# Mutating a nanobody against the MsrB domain of Treponema pallidum

Target, the MsrB domain of peptide methionine sulfoxide reductase MsrB/MsrA: MLANLQHLSDIQYRVTQQSATETPFKNEFWNSYQPGFYLDVVSGELLFLSEDKFDSGCGWPSFSAPAYARAVIEKEDRTHNMLRTEVRSRNANSHLGHVFKDGPPERGGLRYCINSAALRFVAR

Starting nanobody: QVQLQESGGGLVQPGGSLRLSCAASGFTFSLYSMYWVRQAPEKGLEWVSTIEASDGSTYYKDSVKGRFTVSRDNAKNTLYLQMNSLKPEDAAQYYCAAIDDEYHGGPTYRGQGTQVTVSS

Modelled complex:
């Protein structure tokens, strides 16, 4: 992990480095559907595409898949007396959020529920 | 055991109204944000409305804003959706769902649904 962290805002640092969670419905991308790319805010690595973003209503941006296989790492998370699957970026190892199996069945059934503060958007 | 049971669906004419209910049990209802989602035949699930656990803030899909009103009664463990000015495109199976606000994306529970049909 050699990425420069000095550019991160407080919330970006807390989310990516300390596994904090943003407030639902009060984060940058929860209802954004502009075409483009979602990159890791730490390293700039590609994580998600706007084409995979969907309207879950959960208050955070939701994606049906990562941009490509192995863009993210999945780890078991037993915090808060729950079993969840944490999602981290492959290269920067940033905490991104969690993945659930309640997503749209026509898109594979997965819902990647991701913190906006872990993402940087580049319009296409 | 978490249970959500939707009711109140039925057949209405365009422009009509229905009030859906979602009876909840098996969890502390007041701690969960509650959602309405819907599914038309051969389509995926579509988010309709949310009411937050924390402050009761409400959010709506643009196409229903001004026509639908979500509310909750924590004393009765019941979520409601008042649907006014119904259109044919609102016809769907409606489901309620619960997600715990304290835990990012937490467990999602969903009932069996109730059918809304809007006849022309």
């Amino acid at each position: 992990m050699l990425a420069n962290l000095q550019h991160l805002s407080d919330i970006q640092y807390r989310v990516t480095q300390q596994s904090a969670t943003e407030t639902p419905f009060k984060n940058e991308f929860w209802n954004s559907y502009q075409p483009g790319f979602y990159l890791d805010v730490v390293s700039g690595e590609l994580l998600f595409l706007s084409e995979d973003k969907f309207d879950s209503g959960c208050g955070w941006p939701s994606f049906s898949a990562p941009a490509y296989a192995r863009a993210v790492i999945e780890k078991e998370d037993r915090t808060h007396n729950m079993l969840r699957t944490e999602v981290r970026s492959r290269n920067a190892n940033s905490h991104l959020g969690h993945v659930f199996k309640d997503g749209p069945p026509e898109r594979g059934g997965l819902r990647y529920c991701i913190n906006s503060a872990a993402l940087r958007f580049v319009a296409r | 055991q978490v249970q959500l049971q939707e009711s109140g669906g039925g057949l209405v004419q365009p422009g009509g109204s229905l009030r859906l209910s979602c009876a909840a049990s098996g969890f502390t209802f007041s701690l969960y944000s509650m959602y309405w989602v819907r599914q038309a035949p051969e389509k995926g699930l579509e988010w309709v409305s949310t009411i937050e656990a924390s402050d009761g803030s409400t959010y709506y899909k643009d196409s229903v804003k001004g026509r639908f009103t979500v509310s909750r009664d924590n004393a009765k463990n019941t979520l409601y959706l008042q649907m006014n000015s119904l259109k044919p495109e609102d016809a769907a199976q409606y489901y309620c769902a619960a997600i715990d606000d304290e835990y990012h994306g937490g467990p999602t529970y969903r009932g069996q649904g109730t059918q809304v049909t809007v006849s022309s």

The site on the target spans strands bearing Arg84, His98, Phe100 and Arg111 and the loops around them. These loops offer aromatic rings (Phe25, Trp30, Trp60), small residues (Ser56, Gly57, Cys58) and charges (Lys26, Asp102).

All structures and binding outcomes here are computed, and none has been measured. Each mutant is compared with the parent sequence, the best design so far. Numbering runs sequentially along each chain, without an antibody scheme.

## 1. Y35L

Y35L in CDR1 improves predicted binding and is carried forward. The starting nanobody has no reliable placement, whereas this mutant docks with Leu35 grazing target Ser56, Gly57 and Cys58. The smaller side chain probably leaves room for that loop.

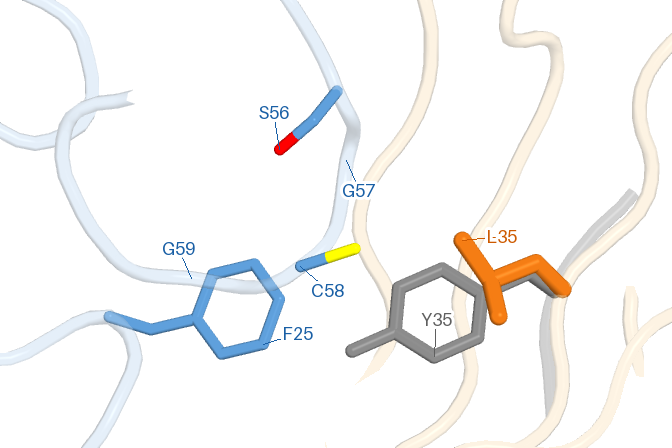
Y35L near target Ser56, Gly57 and Cys58, with the old side chain gray, the new one orange and target residues blue. In every panel, a dashed line is a polar contact in that particular model; the discussion ignores those that don't recur across predictions.

## 2. D101F/G106F

The CDR3 pair D101F/G106F is expected to reduce affinity. Phe101 adds packing against target Phe25, Cys58 and Trp60, and Phe106 lies against target Met82, Arg84 and Phe100. However, binder Ile99, His104 and Thr108 lose contacts, suggesting that the rings displace their own loop.

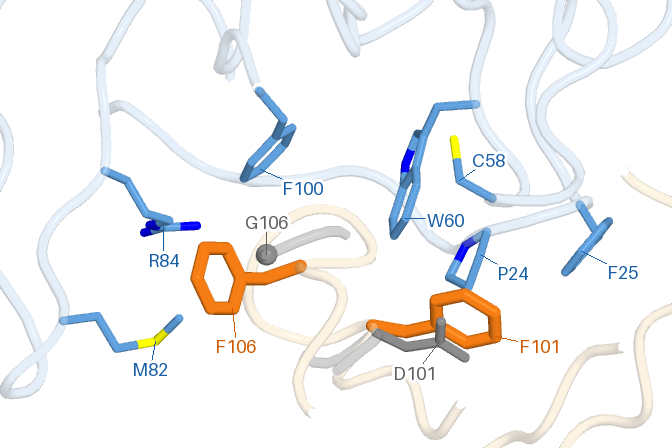
D101F/G106F among target Phe25, Trp60, Met82 and Phe100.

## 3. E52L/G106D

With E52L/G106D, the modelled interface deteriorates. Leu52 in CDR2 rests on target Phe25, as glutamate does. Asp106 meets target Met82 and Phe100, but binder Thr108 loses its backbone hydrogen bond to target Asp102, possibly because the two acids repel.

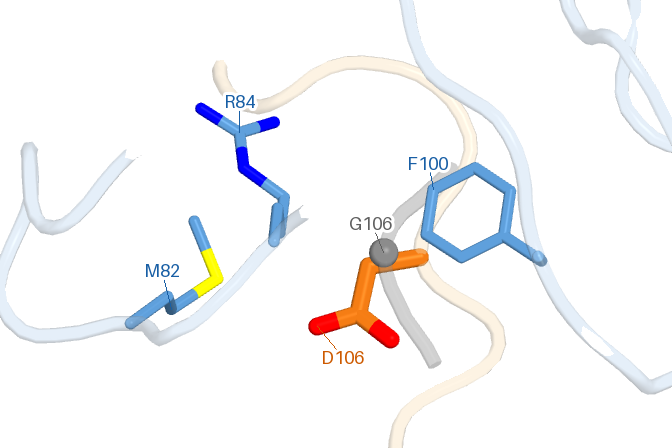
G106D beside target Met82, Arg84 and Phe100.

## 4. G105S/G106R

G105S/G106R in CDR3 is expected to enhance affinity and gives the new parent sequence. Ser105 keeps the backbone hydrogen bond to target Arg111. Where glycine only skims the surface, Arg106 lies against target Phe100 and forms a salt bridge with target Asp102. That charge match plausibly helps, though neither mutation is tested alone here.

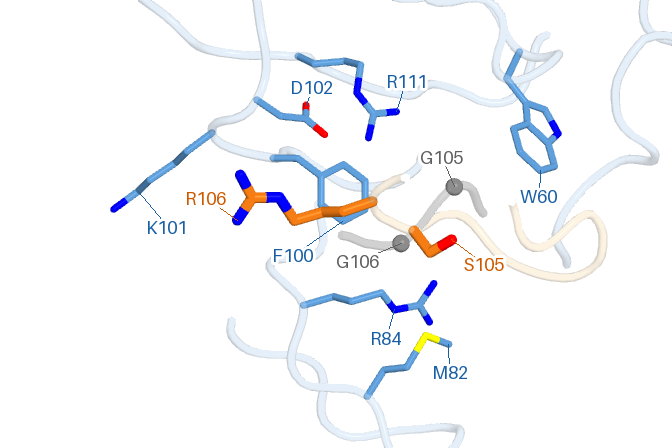
G105S/G106R with target Phe100, Asp102 and Arg111.

## 5. S105G/P107K

S105G/P107K leaves predicted binding essentially unchanged and is not kept. In CDR3, Lys107 retains proline's contact with target Cys58 and adds hydrogen bonds to target Ser56 and Asp102. Its charge sits near the positive target Arg111, however, and the binder's salt bridges to target Lys26 disappear, so gains and losses may cancel.

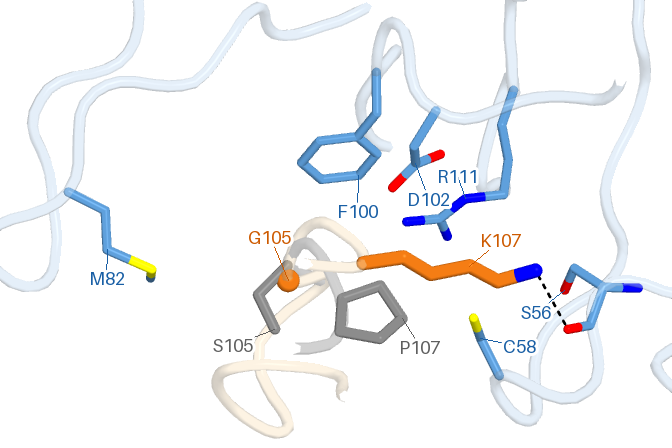
S105G/P107K near target Ser56, Asp102 and Arg111.

## 6. D101N

D101N is about level with the parent sequence by the score, so the parent stays. The neutral amide keeps contact with target Pro24 and reaches target Trp60, while binder Glu52 and Asp55 lose their salt bridges to target Lys26.

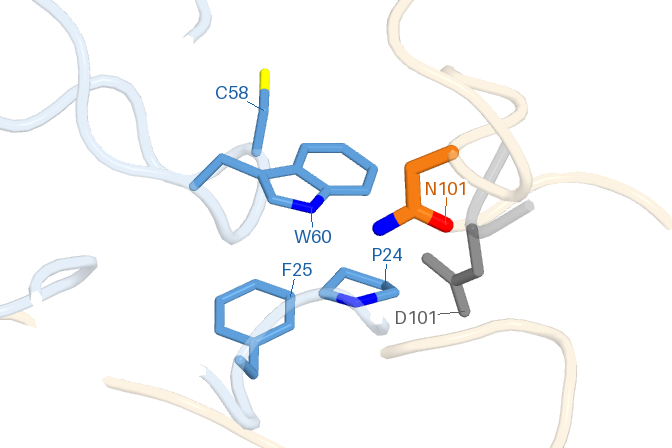
D101N beside target Pro24 and Trp60.

## 7. D100N

The D100N mutant is less likely to bind, by the model. This CDR3 position only brushes target Trp60 with either side chain, so the effect may be indirect. Binder Asp101 leaves target Pro24, and binder His104 trades its hydrogen bond with target His98 for one with target Asn115.

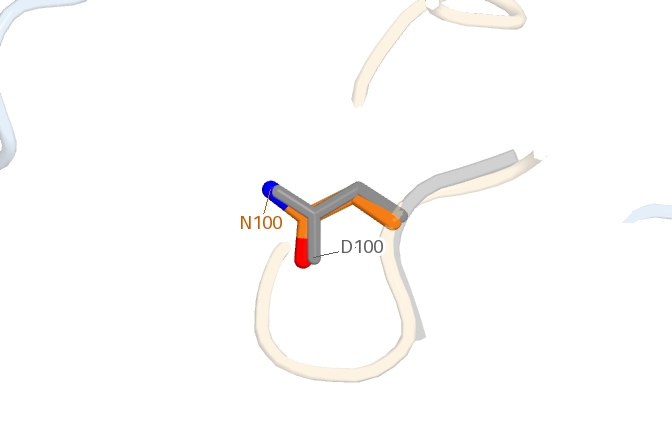
D100N, with no target residue close enough to draw.

## 8. E52L/D101N

E52L/D101N greatly improves predicted binding, and both mutations join the parent sequence. Leu52 gives up the salt bridge to target Lys26 but offers target Phe25 a nonpolar partner. Asn101 contacts target Pro24 and Trp60 and hydrogen bonds to the backbone of target Cys58. Binder Leu35 and Ile99 settle onto target Gly57 and Cys58, respectively.

Since D101N alone is neutral, Leu52 makes the difference in this background. It brings no net gain alongside G106D, so its benefit may depend on its partner.

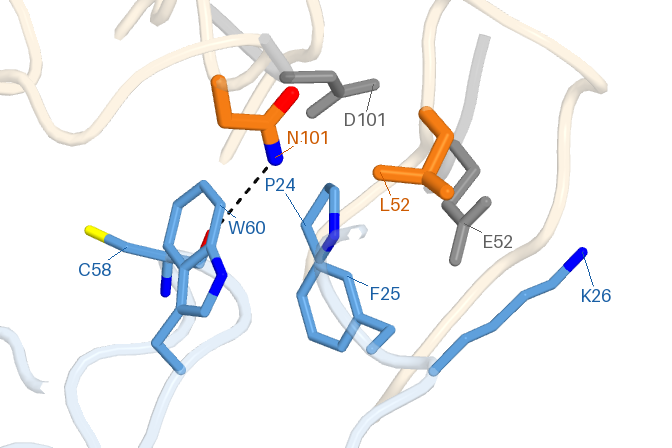
E52L/D101N with target Phe25, Lys26, Cys58 and Trp60.

## 9. T50Y/S105E

T50Y/S105E is far inferior by the score, and the nanobody no longer docks reliably. In the parent sequence, Thr50 of CDR2 touches target Phe25 and hydrogen bonds to the backbone of target Gly57, while Ser105 bonds to target Arg111. Larger residues may not fit, but no dependable structure shows which is responsible.

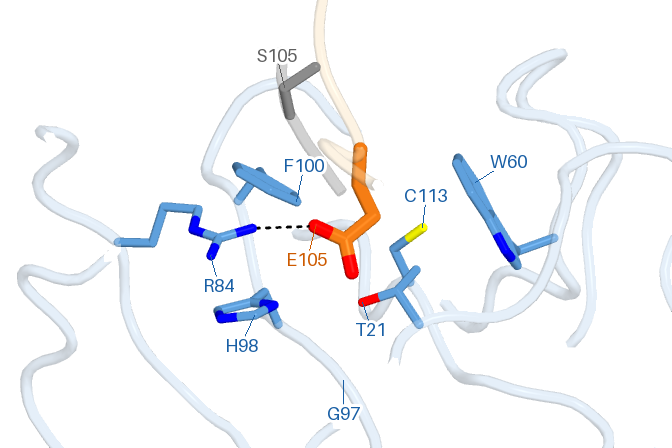
S105E with target Trp60, Arg84, His98 and Phe100.

## 10. S105G/P107K

Applied to the current parent sequence, S105G/P107K sharply reduces predicted binding. Lys107 again bonds to target Ser56 and Asp102 close to target Arg111. This time binder Leu35 loses its packing with target Gly57, and binder Tyr59 with target Trp30. A pair tolerated in one background can be costly in another.

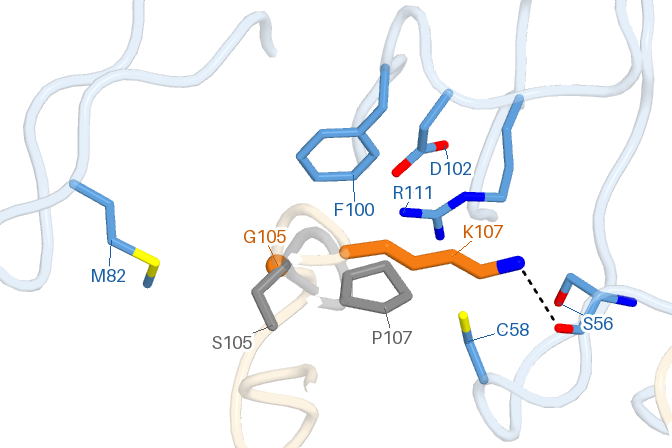
S105G/P107K beside target Cys58, Asp102 and Arg111.

## 11. R106G

Predicted binding is about unchanged by the reversion R106G, and arginine stays. In this parent sequence Arg106 rests on target Phe100 without its earlier salt bridge, while glycine just grazes target Phe100, Asp102 and Arg111. The long side chain appears dispensable here.

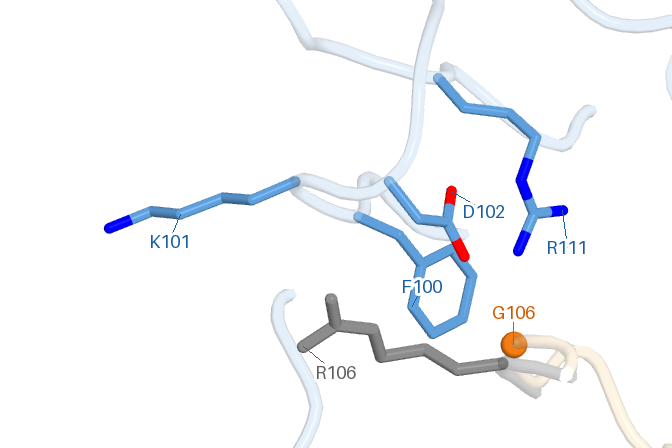
R106G near target Phe100, Asp102 and Arg111.

## 12. N101L/S105V

With N101L/S105V, the nanobody is much less likely to bind, by the model. It docks differently, with Leu101 against target Gly44 and Arg120 and Val105 making no lasting contact. Both polar CDR3 side chains become hydrophobic, and losing the hydrogen bonds to target Cys58 and Arg111 may be part of the cause.

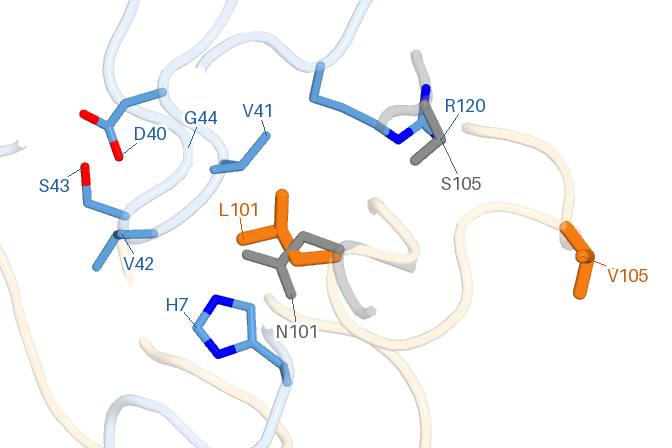
N101L/S105V near target Gly44 and Arg120, with the old binder laid onto the new pose.

## 13. Y103H/P107H

The modelled interface deteriorates markedly with Y103H/P107H in CDR3. His103 keeps tyrosine's partners, target His80 and Met82, while His107 exchanges target Cys58 for target Asp102. Binder Leu35 and Asn101 also lose packing, so the rigid proline may help hold the loop in shape.

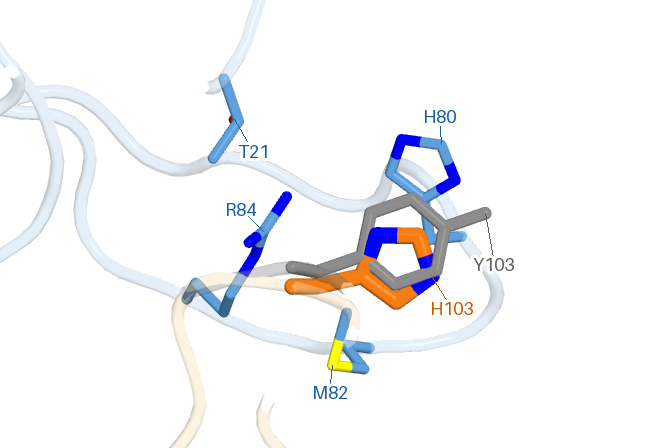
Y103H beside target His80 and Met82.

## 14. S105G/R106D

S105G/R106D is expected to reduce affinity substantially. The backbone bond to target Arg111 and the contact with target Phe100 survive, but Asp106 puts a negative charge beside target Asp102. Repulsion would fit mutant 3 too, although the loss of serine may contribute.

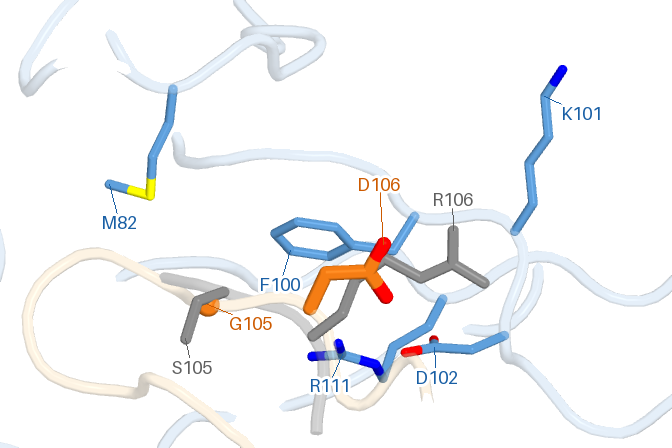
S105G/R106D with target Phe100, Asp102 and Arg111.

## 15. L52Y/Y103F

L52Y/Y103F is inferior by the score. Tyr52 spreads across target Phe25 and Pro24, and Phe103 still meets target His80 and Met82 without the hydroxyl. Binder Pro107 loses target Cys58, but the contacts give no clear explanation.

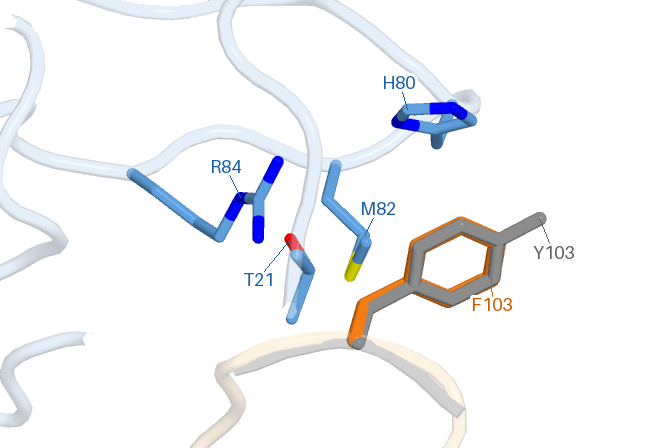
Y103F beside target His80 and Met82.

## 16. N101P/S105G

Predicted binding falls steeply with N101P/S105G, and no trustworthy docking remains. Proline lacks the amide of Asn101, a residue that bonds to target Cys58, and it constrains the backbone, while glycine loosens it. Together they may reshape CDR3.

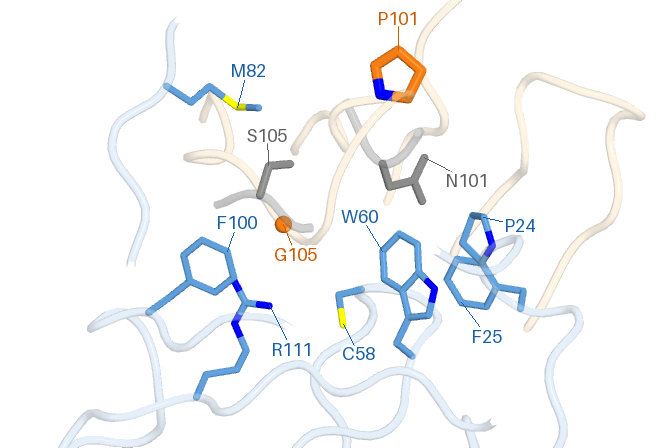
N101P/S105G with target Cys58, Trp60 and Arg111.

## 17. Y59I

Y59I in CDR2 is expected to reduce affinity greatly. Isoleucine still touches target Phe25 and Trp30, yet binder Leu35, Ile99 and Asn101 lose contacts with target Gly57 and Cys58. The flat tyrosine ring may seat the nanobody in a way that a branched side chain cannot.

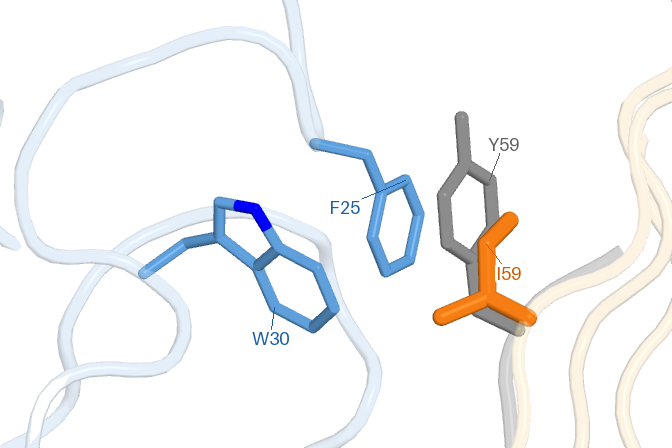
Y59I against target Phe25 and Trp30.

## 18. L52I/R106K

The modelled interface is about as good with L52I/R106K, and the parent sequence is retained. Ile52 stays on target Phe25, and Lys106 contacts target Phe100 and Asp102. Preserving hydrophobicity at one position and positive charge at the other probably explains the tolerance.

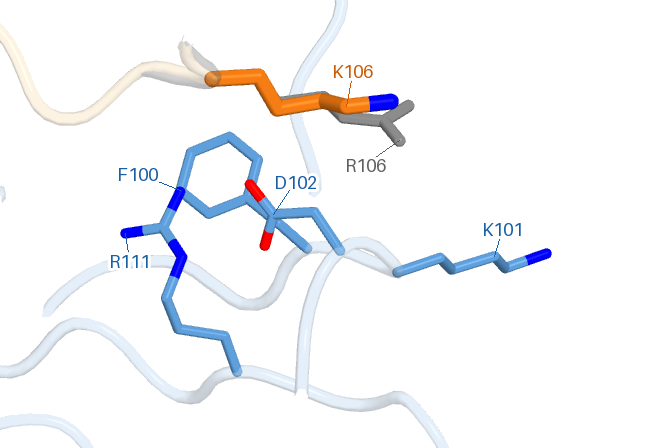
R106K near target Phe100 and Asp102.

## 19. L52Y/I99A

L52Y/I99A is far less likely to bind, by the model. Tyr52 covers target Thr23, Pro24 and Phe25, but Ala99 in CDR3 no longer reaches target Cys58, and binder Asn101 loses its hydrogen bond there. The shortened side chain may leave a gap, though Tyr52 could share the blame.

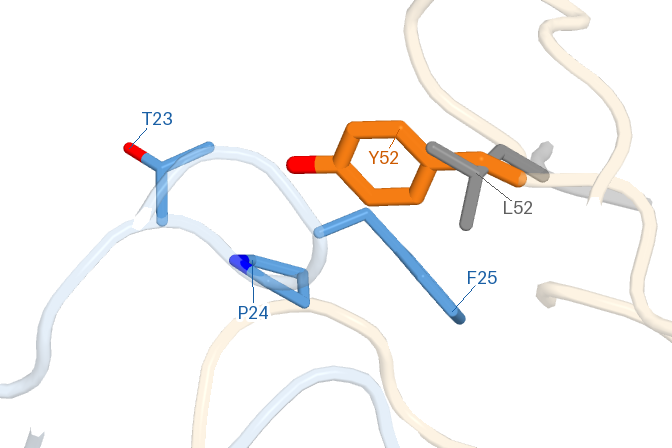
L52Y beside target Thr23, Pro24 and Phe25.

## What this target wants from a binder

The best design overall is mutant 8, carrying Y35L/E52L/D101N/G105S/G106R. Its interface is confidently modelled, and its predicted binding is far better than that of the starting nanobody.

Final sequence: QVQLQESGGGLVQPGGSLRLSCAASGFTFSLYSMLWVRQAPEKGLEWVSTILASDGSTYYKDSVKGRFTVSRDNAKNTLYLQMNSLKPEDAAQYYCAAIDNEYHSRPTYRGQGTQVTVSS

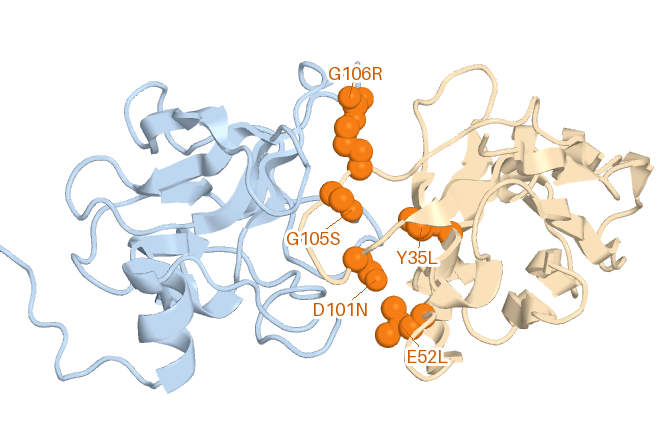
The final complex, with the target pale blue, the binder pale orange and side chains that differ from the start as orange spheres.

The predictions favor a close fit around target Gly57 and Cys58, supplied by binder Leu35, Trp47, Ile99 and Pro107, with hydrogen bonds from the small polar Thr50 and Asn101. Target Phe25 and Trp30 suit tyrosine at binder position 59, with leucine or isoleucine at 52 also covering the phenylalanine.

In CDR3, Tyr103 lies on target His80 and Met82, and the backbone bond from Ser105 holds target Arg111. Binder His104, never mutated, nestles among target Trp60, His98, Phe100 and Cys113. Binder position 106 accepts arginine, lysine or glycine, and position 100 fares better as aspartate than as asparagine.

The predictions disfavor isoleucine at binder position 59. On the less certain evidence of paired mutations, they also argue against an acid at 106, bulk at 50, tyrosine at 52, alanine at 99, hydrophobic residues at 101, and replacing Ser105 or Pro107. Extra contacts elsewhere seem a poor trade for loosening the fit around target Gly57 and Cys58.